Researcher: The target is an arsenate reductase family protein, or possibly one domain of it, with this sequence: MTPLFLQYPACSTCQKAKKWLIENNIEYTNRLIVEDNPTVEELKAWIPRSGLPIKKFFNTSGLVYKELKLSEKLPSMTEEEQIALLATNGKLVKRPLVVTDSFVLVGFKPDEWEKLK

The starting binder is a nanobody, numbered sequentially along its chain: QVQLVESGGGLVQPGGSLRLSCAASGFTFSDYAMGWFRQDPGKEREFVAALSIRFGLAAYADSVKGRFTISRDNAKNTLYLQMNNPKPEDTAVYYCARGDSPIFRFRAEEYDYWGQGTQVTVSS

A model of the two together, with the target as the first chain:
Amino acid sequence: MTPLFLQYPACSTCQKAKKWLIENNIEYTNRLIVEDNPTVEELKAWIPRSGLPIKKFFNTSGLVYKELKLSEKLPSMTEEEQIALLATNGKLVKRPLVVTDSFVLVGFKPDEWEKLK
Amino acid sequence: QVQLVESGGGLVQPGGSLRLSCAASGFTFSDYAMGWFRQDPGKEREFVAALSIRFGLAAYADSVKGRFTISRDNAKNTLYLQMNNPKPEDTAVYYCARGDSPIFRFRAEEYDYWGQGTQVTVSS
């Protein structure tokens, strides 16, 4: 599977991640995380594949996260409810994401992204 | 039996305000998300606002953000839409709807129960 790169073009971290992918000759399928946001089914598959807790998939620095006061509300929600919430709005989802058949990378961390090579 | 009854529609002046009510019965109010949609003749229903009642999470269409406020009164099982600074383009039949889960959705086809609608007309 060609890696799926979910990103927001105006995000500086996504721009750094894109530059890193190109410089390392890694082919990828581009996906706009806000306009073509992750679905419930995708998140149900991706979150376990990442090995990370679901909270790492939230864009905690984002305006939507803060406006909804999610830091206060998420502890009372089940994982299924949190996935449903993530699927409502791509601005809630941490970016960039890279999805492969075997692993999912959340946020741009060059050491962790070496797995793509 | 699930019932949703809208009220509070009518004629409003630009820059004024109007509050729509949706009296709900036949289900546990806090178990579901509810929303407001609106429709012009010959068009599909358009998302206006939604509320995940249990969590107090609200979402708004960009066209109404900052002007409309969705709220509820759990004791009365009533959903509200406060329409401040209405514009002529807000003229429509407004519908209250209930989903099948506690988290709101944006598409009308994902809502199972609908009220009869209430007309809002914003004069020019």

Modeller: All structures and outcomes here are model predictions, and none has been checked by experiment.

Researcher: The first step is Ala58Phe, in the binder's CDR2 loop. What does it do?

Modeller: It is disfavored by the calculation. It swaps a methyl group for an aromatic ring, but neither version settles reliably on the target, so no contacts explain the result. The starting design remains the parent sequence, the best so far and the basis for the next mutation.

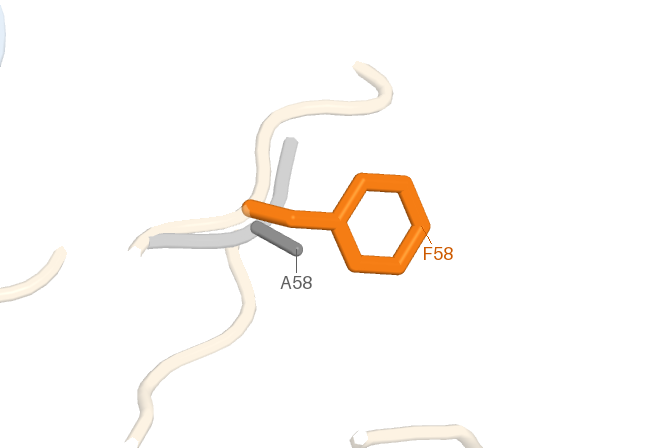
Ala58Phe with the old binder laid onto the new pose and no target residue near enough to draw; close-ups show old side chains in gray, new ones in orange and target residues in blue. The close-ups each come from a single predicted structure, whose polar contacts are dashed; only those that persist from model to model count as bonds in the text.

Researcher: What about Phe104Ser, in CDR3?

Modeller: Predicted binding is weaker. A large hydrophobic ring gives way to a small polar group, but with the binder's placement uncertain before and after, I can't point to a lost interaction.

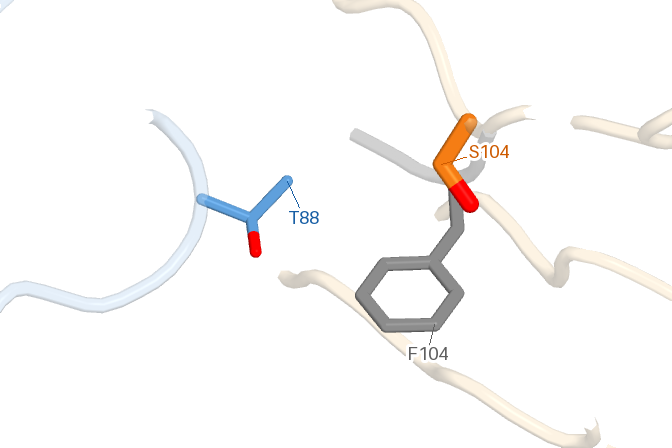
Phe104Ser, shown with target Thr88.

Researcher: And a charge at that position, Phe104Glu?

Modeller: That is computed to be unfavorable too. The carboxylate brings no dependable pose, so its surroundings are unknown, and the parent sequence keeps phenylalanine.

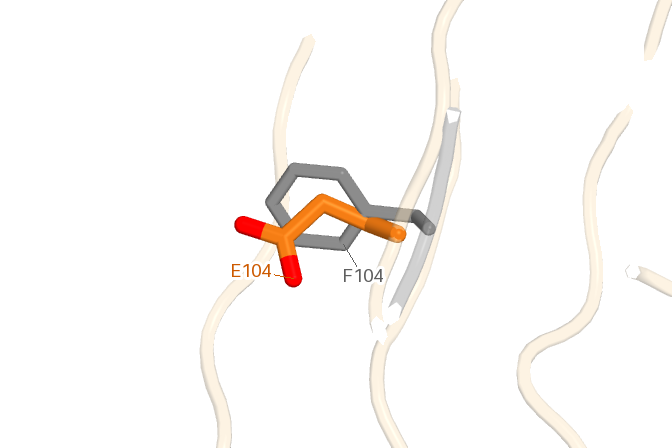
Phe104Glu with the old binder laid onto the new pose and no target residue close enough to appear.

Researcher: How do Phe55Glu in CDR2 and Ile103Leu and Arg105Lys in CDR3 fare together?

Modeller: The combination is predicted to be harmful. It replaces a ring with an acid and makes two conservative swaps. The binding mode stays unresolved, and the effect can't be assigned to any one mutation.

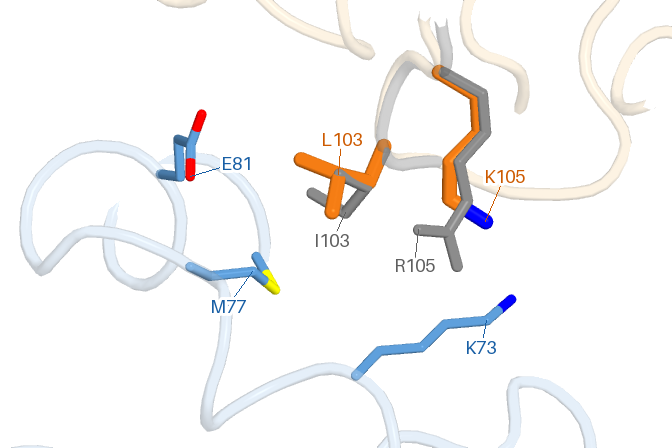
Ile103Leu and Arg105Lys with the old binder laid onto the new pose, beside target Lys73, Met77 and Glu81.

Researcher: What happens with Phe104Val?

Modeller: The calculation disfavors it, and again there is no trustworthy pose. Valine is hydrophobic yet loses to phenylalanine, as serine and glutamate do, which hints that size or ring shape matters here.

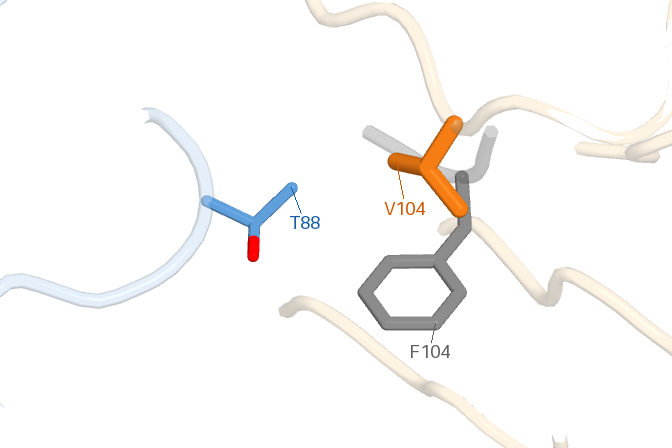
Phe104Val, shown with target Thr88.

Researcher: Back in CDR2, what does Leu57Ile do?

Modeller: Predicted binding is much stronger, and this becomes the parent sequence. With leucine the binder has no clear placement. Now it has one, with Ile57 lying against Leu68, Lys73 and Leu85 on the target's helices. Two leucines and the hydrocarbon stretch of a lysine suit a nonpolar side chain. Leucine and isoleucine are isomers, so the gain presumably comes from shape: isoleucine branches nearer the backbone, which may fit the patch better or steady the loop.

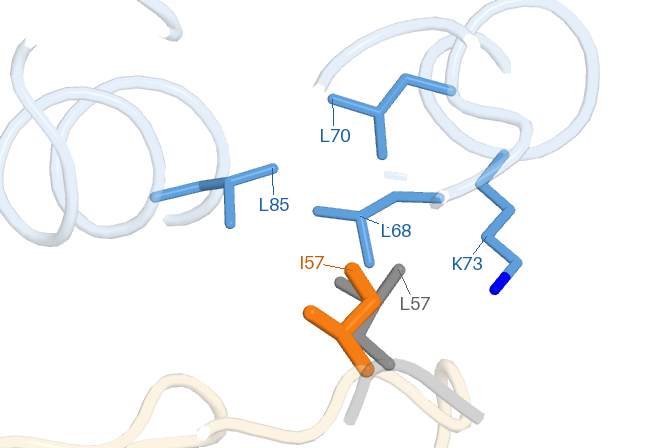
Leu57Ile among target Leu68, Leu70, Lys73 and Leu85.

Researcher: On that background, what about Phe104His?

Modeller: It is strongly disfavored by the calculation. In the parent sequence, Phe104 rests on the target's Thr88, and with histidine the binder's placement becomes uncertain. Histidine is aromatic but smaller and more polar. Taken with the earlier substitutions, this suggests the position prefers a large nonpolar ring.

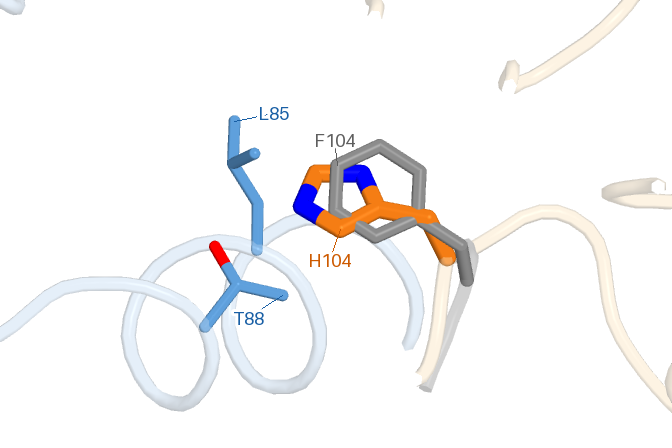
Phe104His laid onto the parent sequence's pose, with target Leu85 and Thr88.

Researcher: What comes of changing three neighbors, Phe55Gly, Gly56Lys and Ile57Asn?

Modeller: They are computed to be very unfavorable, and no reliable pose remains. In the parent sequence, Phe55 lies against the target's Met77 and Glu81 and makes a backbone hydrogen bond to Lys73. Gly56 grazes Lys73, and Ile57 covers the leucine patch. The mutations remove a ring, put a positive charge near a target lysine and make position 57 polar. Any of these could contribute.

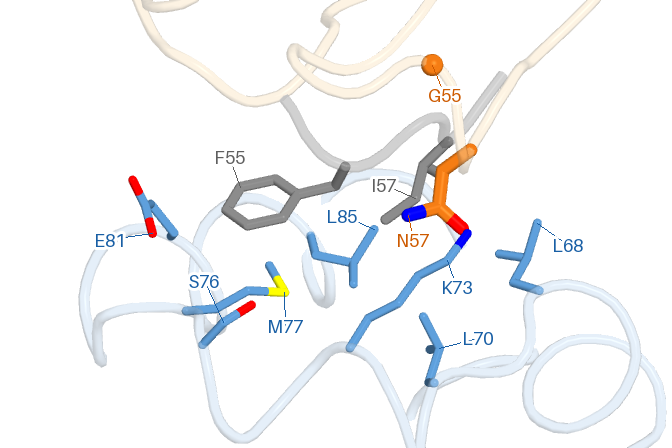
Ile57Asn and Phe55Gly laid onto the parent sequence's pose, with target residues including Leu68, Lys73, Met77, Glu81 and Leu85.

Researcher: And Phe55Tyr together with Pro102Arg and Phe106Leu in CDR3?

Modeller: The calculation strongly favors this set, and all three enter the parent sequence. Tyr55 keeps phenylalanine's packing on the target's Met77 and Glu81 and its backbone bond to Lys73, while adding a hydrogen bond to Glu81. Arg102 touches Glu81 as proline does, but also forms a salt bridge with it. Leu106 only brushes Thr88, where Phe106 makes fuller contact.

A hydroxyl and a positive charge are both good partners for a carboxylate, so the new bonds to Glu81 are a plausible source of the gain. The mutations arrive together, though, so none can be credited individually.

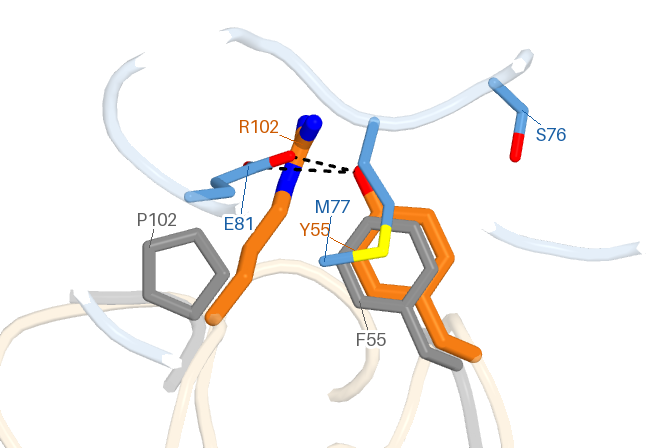
Phe55Tyr and Pro102Arg beside target Ser76, Met77 and Glu81.

Researcher: What does Tyr55Asn do from there?

Modeller: Predicted binding is far weaker. Tyrosine's packing and hydrogen bonds give way to an undefined pose. Asparagine can donate a hydrogen bond, but it is shorter and has no ring to lay against the target's Met77. Since phenylalanine also supports a pose, the ring is probably the more basic requirement.

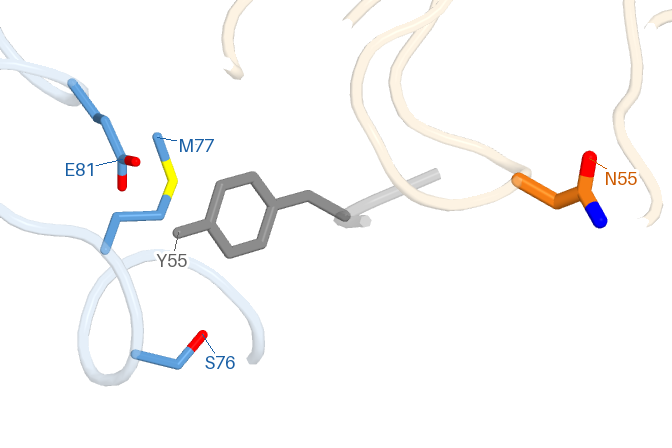
Tyr55Asn laid onto the parent sequence's pose, with target Ser76, Met77 and Glu81.

Researcher: How about Ile57Phe, Ile103Lys and Phe104Ser in one step?

Modeller: That is predicted to be very harmful, and the model can no longer place the binder with confidence. In the parent sequence, Ile57 meets the target's Leu68, Leu70, Lys73 and Leu85, Ile103 meets Glu81, Ala84 and Leu85, and Phe104 meets Thr88. A ring at 57 may crowd its site, lysine puts a charge on a partly nonpolar surface, and serine offers little packing. Their shares of the loss can't be separated.

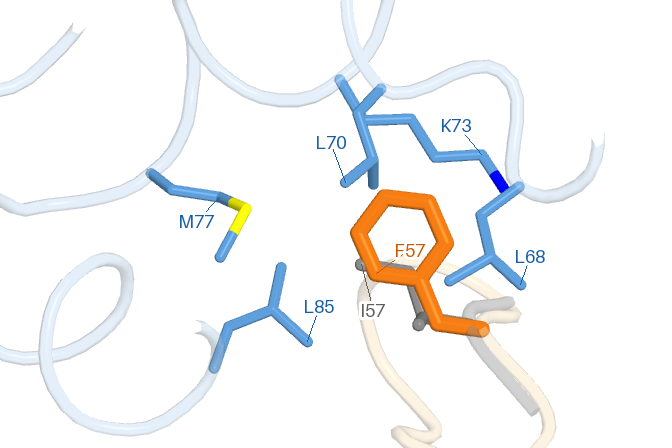
Ile57Phe laid onto the parent sequence's pose, among target Leu68, Leu70, Lys73, Met77 and Leu85.

Researcher: What if only position 103 changes, with Ile103Asn?

Modeller: The calculation disfavors it heavily. Isoleucine sits along a target helix at Glu81, Ala84 and Leu85, whereas asparagine leaves the pose in doubt. An amide is costly to pull out of water, and the alanine and leucine side chains offer no hydrogen bonds in return, so this position probably needs hydrophobic packing.

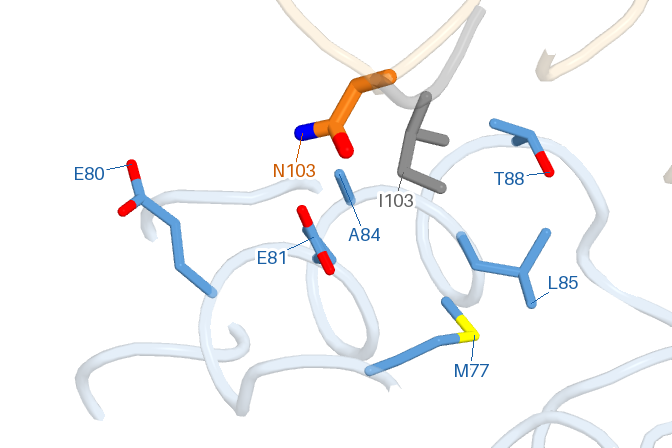
Ile103Asn laid onto the parent sequence's pose, with target residues including Met77, Glu81, Ala84 and Leu85.

Researcher: And next door, Arg102His?

Modeller: It is computed to be highly unfavorable. Arginine packs against the target's Glu81 and pairs with its charge, while the histidine variant has no dependable pose. Histidine is shorter and mostly uncharged at neutral pH, making it a poor substitute in a salt bridge. That may be only part of the reason, because an earlier parent sequence holds a pose with proline here.

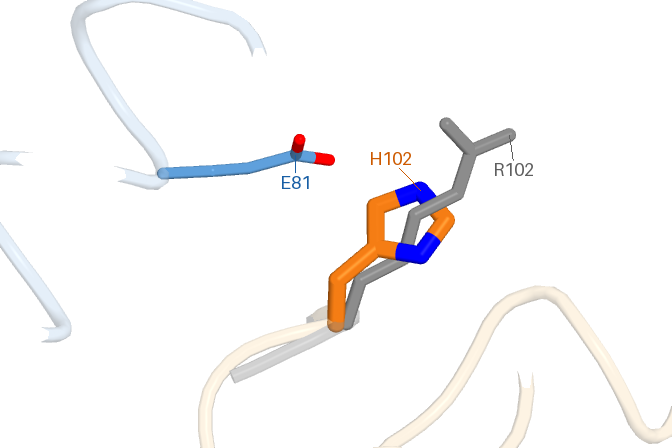
Arg102His laid onto the parent sequence's pose, with target Glu81.

Researcher: What does Ala58Phe do on the present parent sequence?

Modeller: Here it is favored by the calculation and is carried forward. Alanine hardly reaches the target's Leu68, while phenylalanine lies against both Leu68 and Glu67, extending the contact beside Ile57. The same mutation is disfavored in the starting design, so the ring seems to pay off only once other residues position the loop.

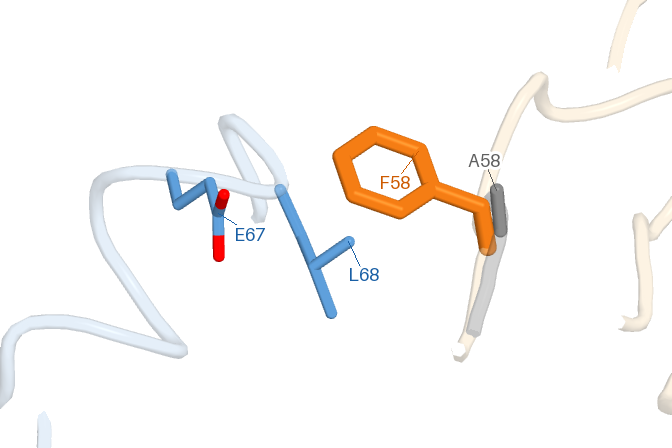
Ala58Phe beside target Glu67 and Leu68.

Researcher: What about a different hydrophobic residue there, Phe58Ile?

Modeller: Predicted binding is much weaker. Isoleucine loses the contact with the target's Glu67 and only skims Leu68. The effect spreads, too: the binder's Gly56 loses a backbone hydrogen bond to Lys73, and Ile57 loses its contact with Met77. I infer that isoleucine lacks the ring's reach and that its branching shifts the loop.

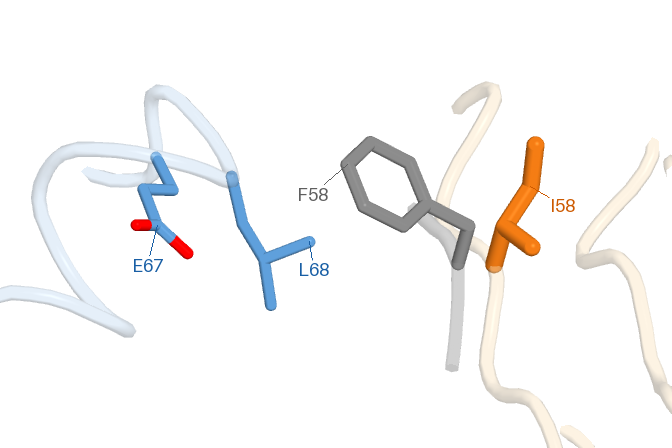
Phe58Ile beside target Glu67 and Leu68.

Researcher: And Ile103Leu on its own?

Modeller: It is predicted to be harmful. Ile103 now touches the target's Met77, Glu81, Ala84 and Leu85, and leucine keeps only Ala84 and Leu85. Moving the branch point apparently takes the side chain away from one end of its site. As at position 57, the calculation prefers isoleucine to its isomer.

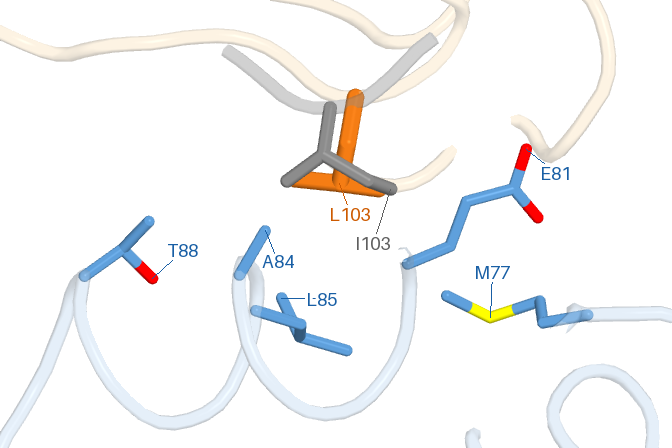
Ile103Leu among target Met77, Glu81, Ala84, Leu85 and Thr88.

Researcher: Which design comes out best overall?

Modeller: The one carrying Phe55Tyr, Leu57Ile, Ala58Phe, Pro102Arg and Phe106Leu. Its predicted binding is far stronger than the starting design's, and its modelled interface is confident.

Its sequence is: QVQLVESGGGLVQPGGSLRLSCAASGFTFSDYAMGWFRQDPGKEREFVAALSIRYGIFAYADSVKGRFTISRDNAKNTLYLQMNNPKPEDTAVYYCARGDSRIFRLRAEEYDYWGQGTQVTVSS

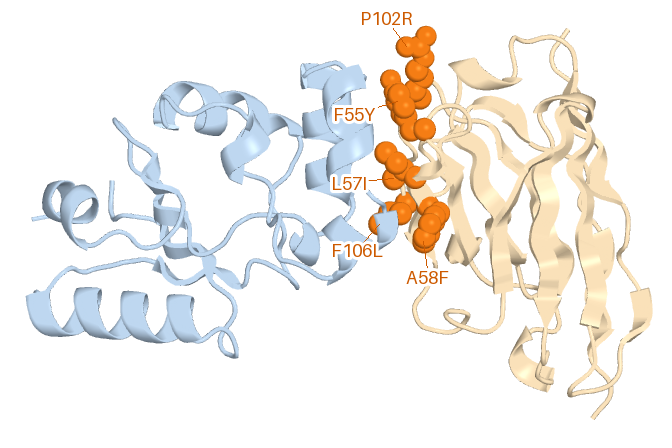
The whole final complex, with the target in pale blue, the binder in pale orange and side chains that differ from the start as orange spheres.

Researcher: So what does this target want from a binder?

Modeller: The predictions favor close nonpolar packing on a mostly helical surface, with polar partners for the target's Glu81 and Lys73. In CDR2, that means tyrosine at 55 against Met77 and hydrogen-bonded to Glu81, isoleucine at 57 on the patch formed by Leu68, Leu70, Lys73, Met77 and Leu85, and phenylalanine at 58 reaching Glu67 and Leu68. The backbones of Tyr55 and Gly56 bond to Lys73.

In CDR3, they favor arginine at 102 paired with Glu81, isoleucine at 103 spanning Met77, Glu81, Ala84 and Leu85, and phenylalanine at 104 on Thr88. Leu106 has no demonstrated benefit of its own.

They disfavor smaller or more polar replacements for the rings at 55 and 104, asparagine at 103 and histidine at 102. Hydrophobic residues are not interchangeable either: leucine at 57 or 103 and isoleucine at 58 all weaken predicted binding, so shape appears to matter along with hydrophobicity.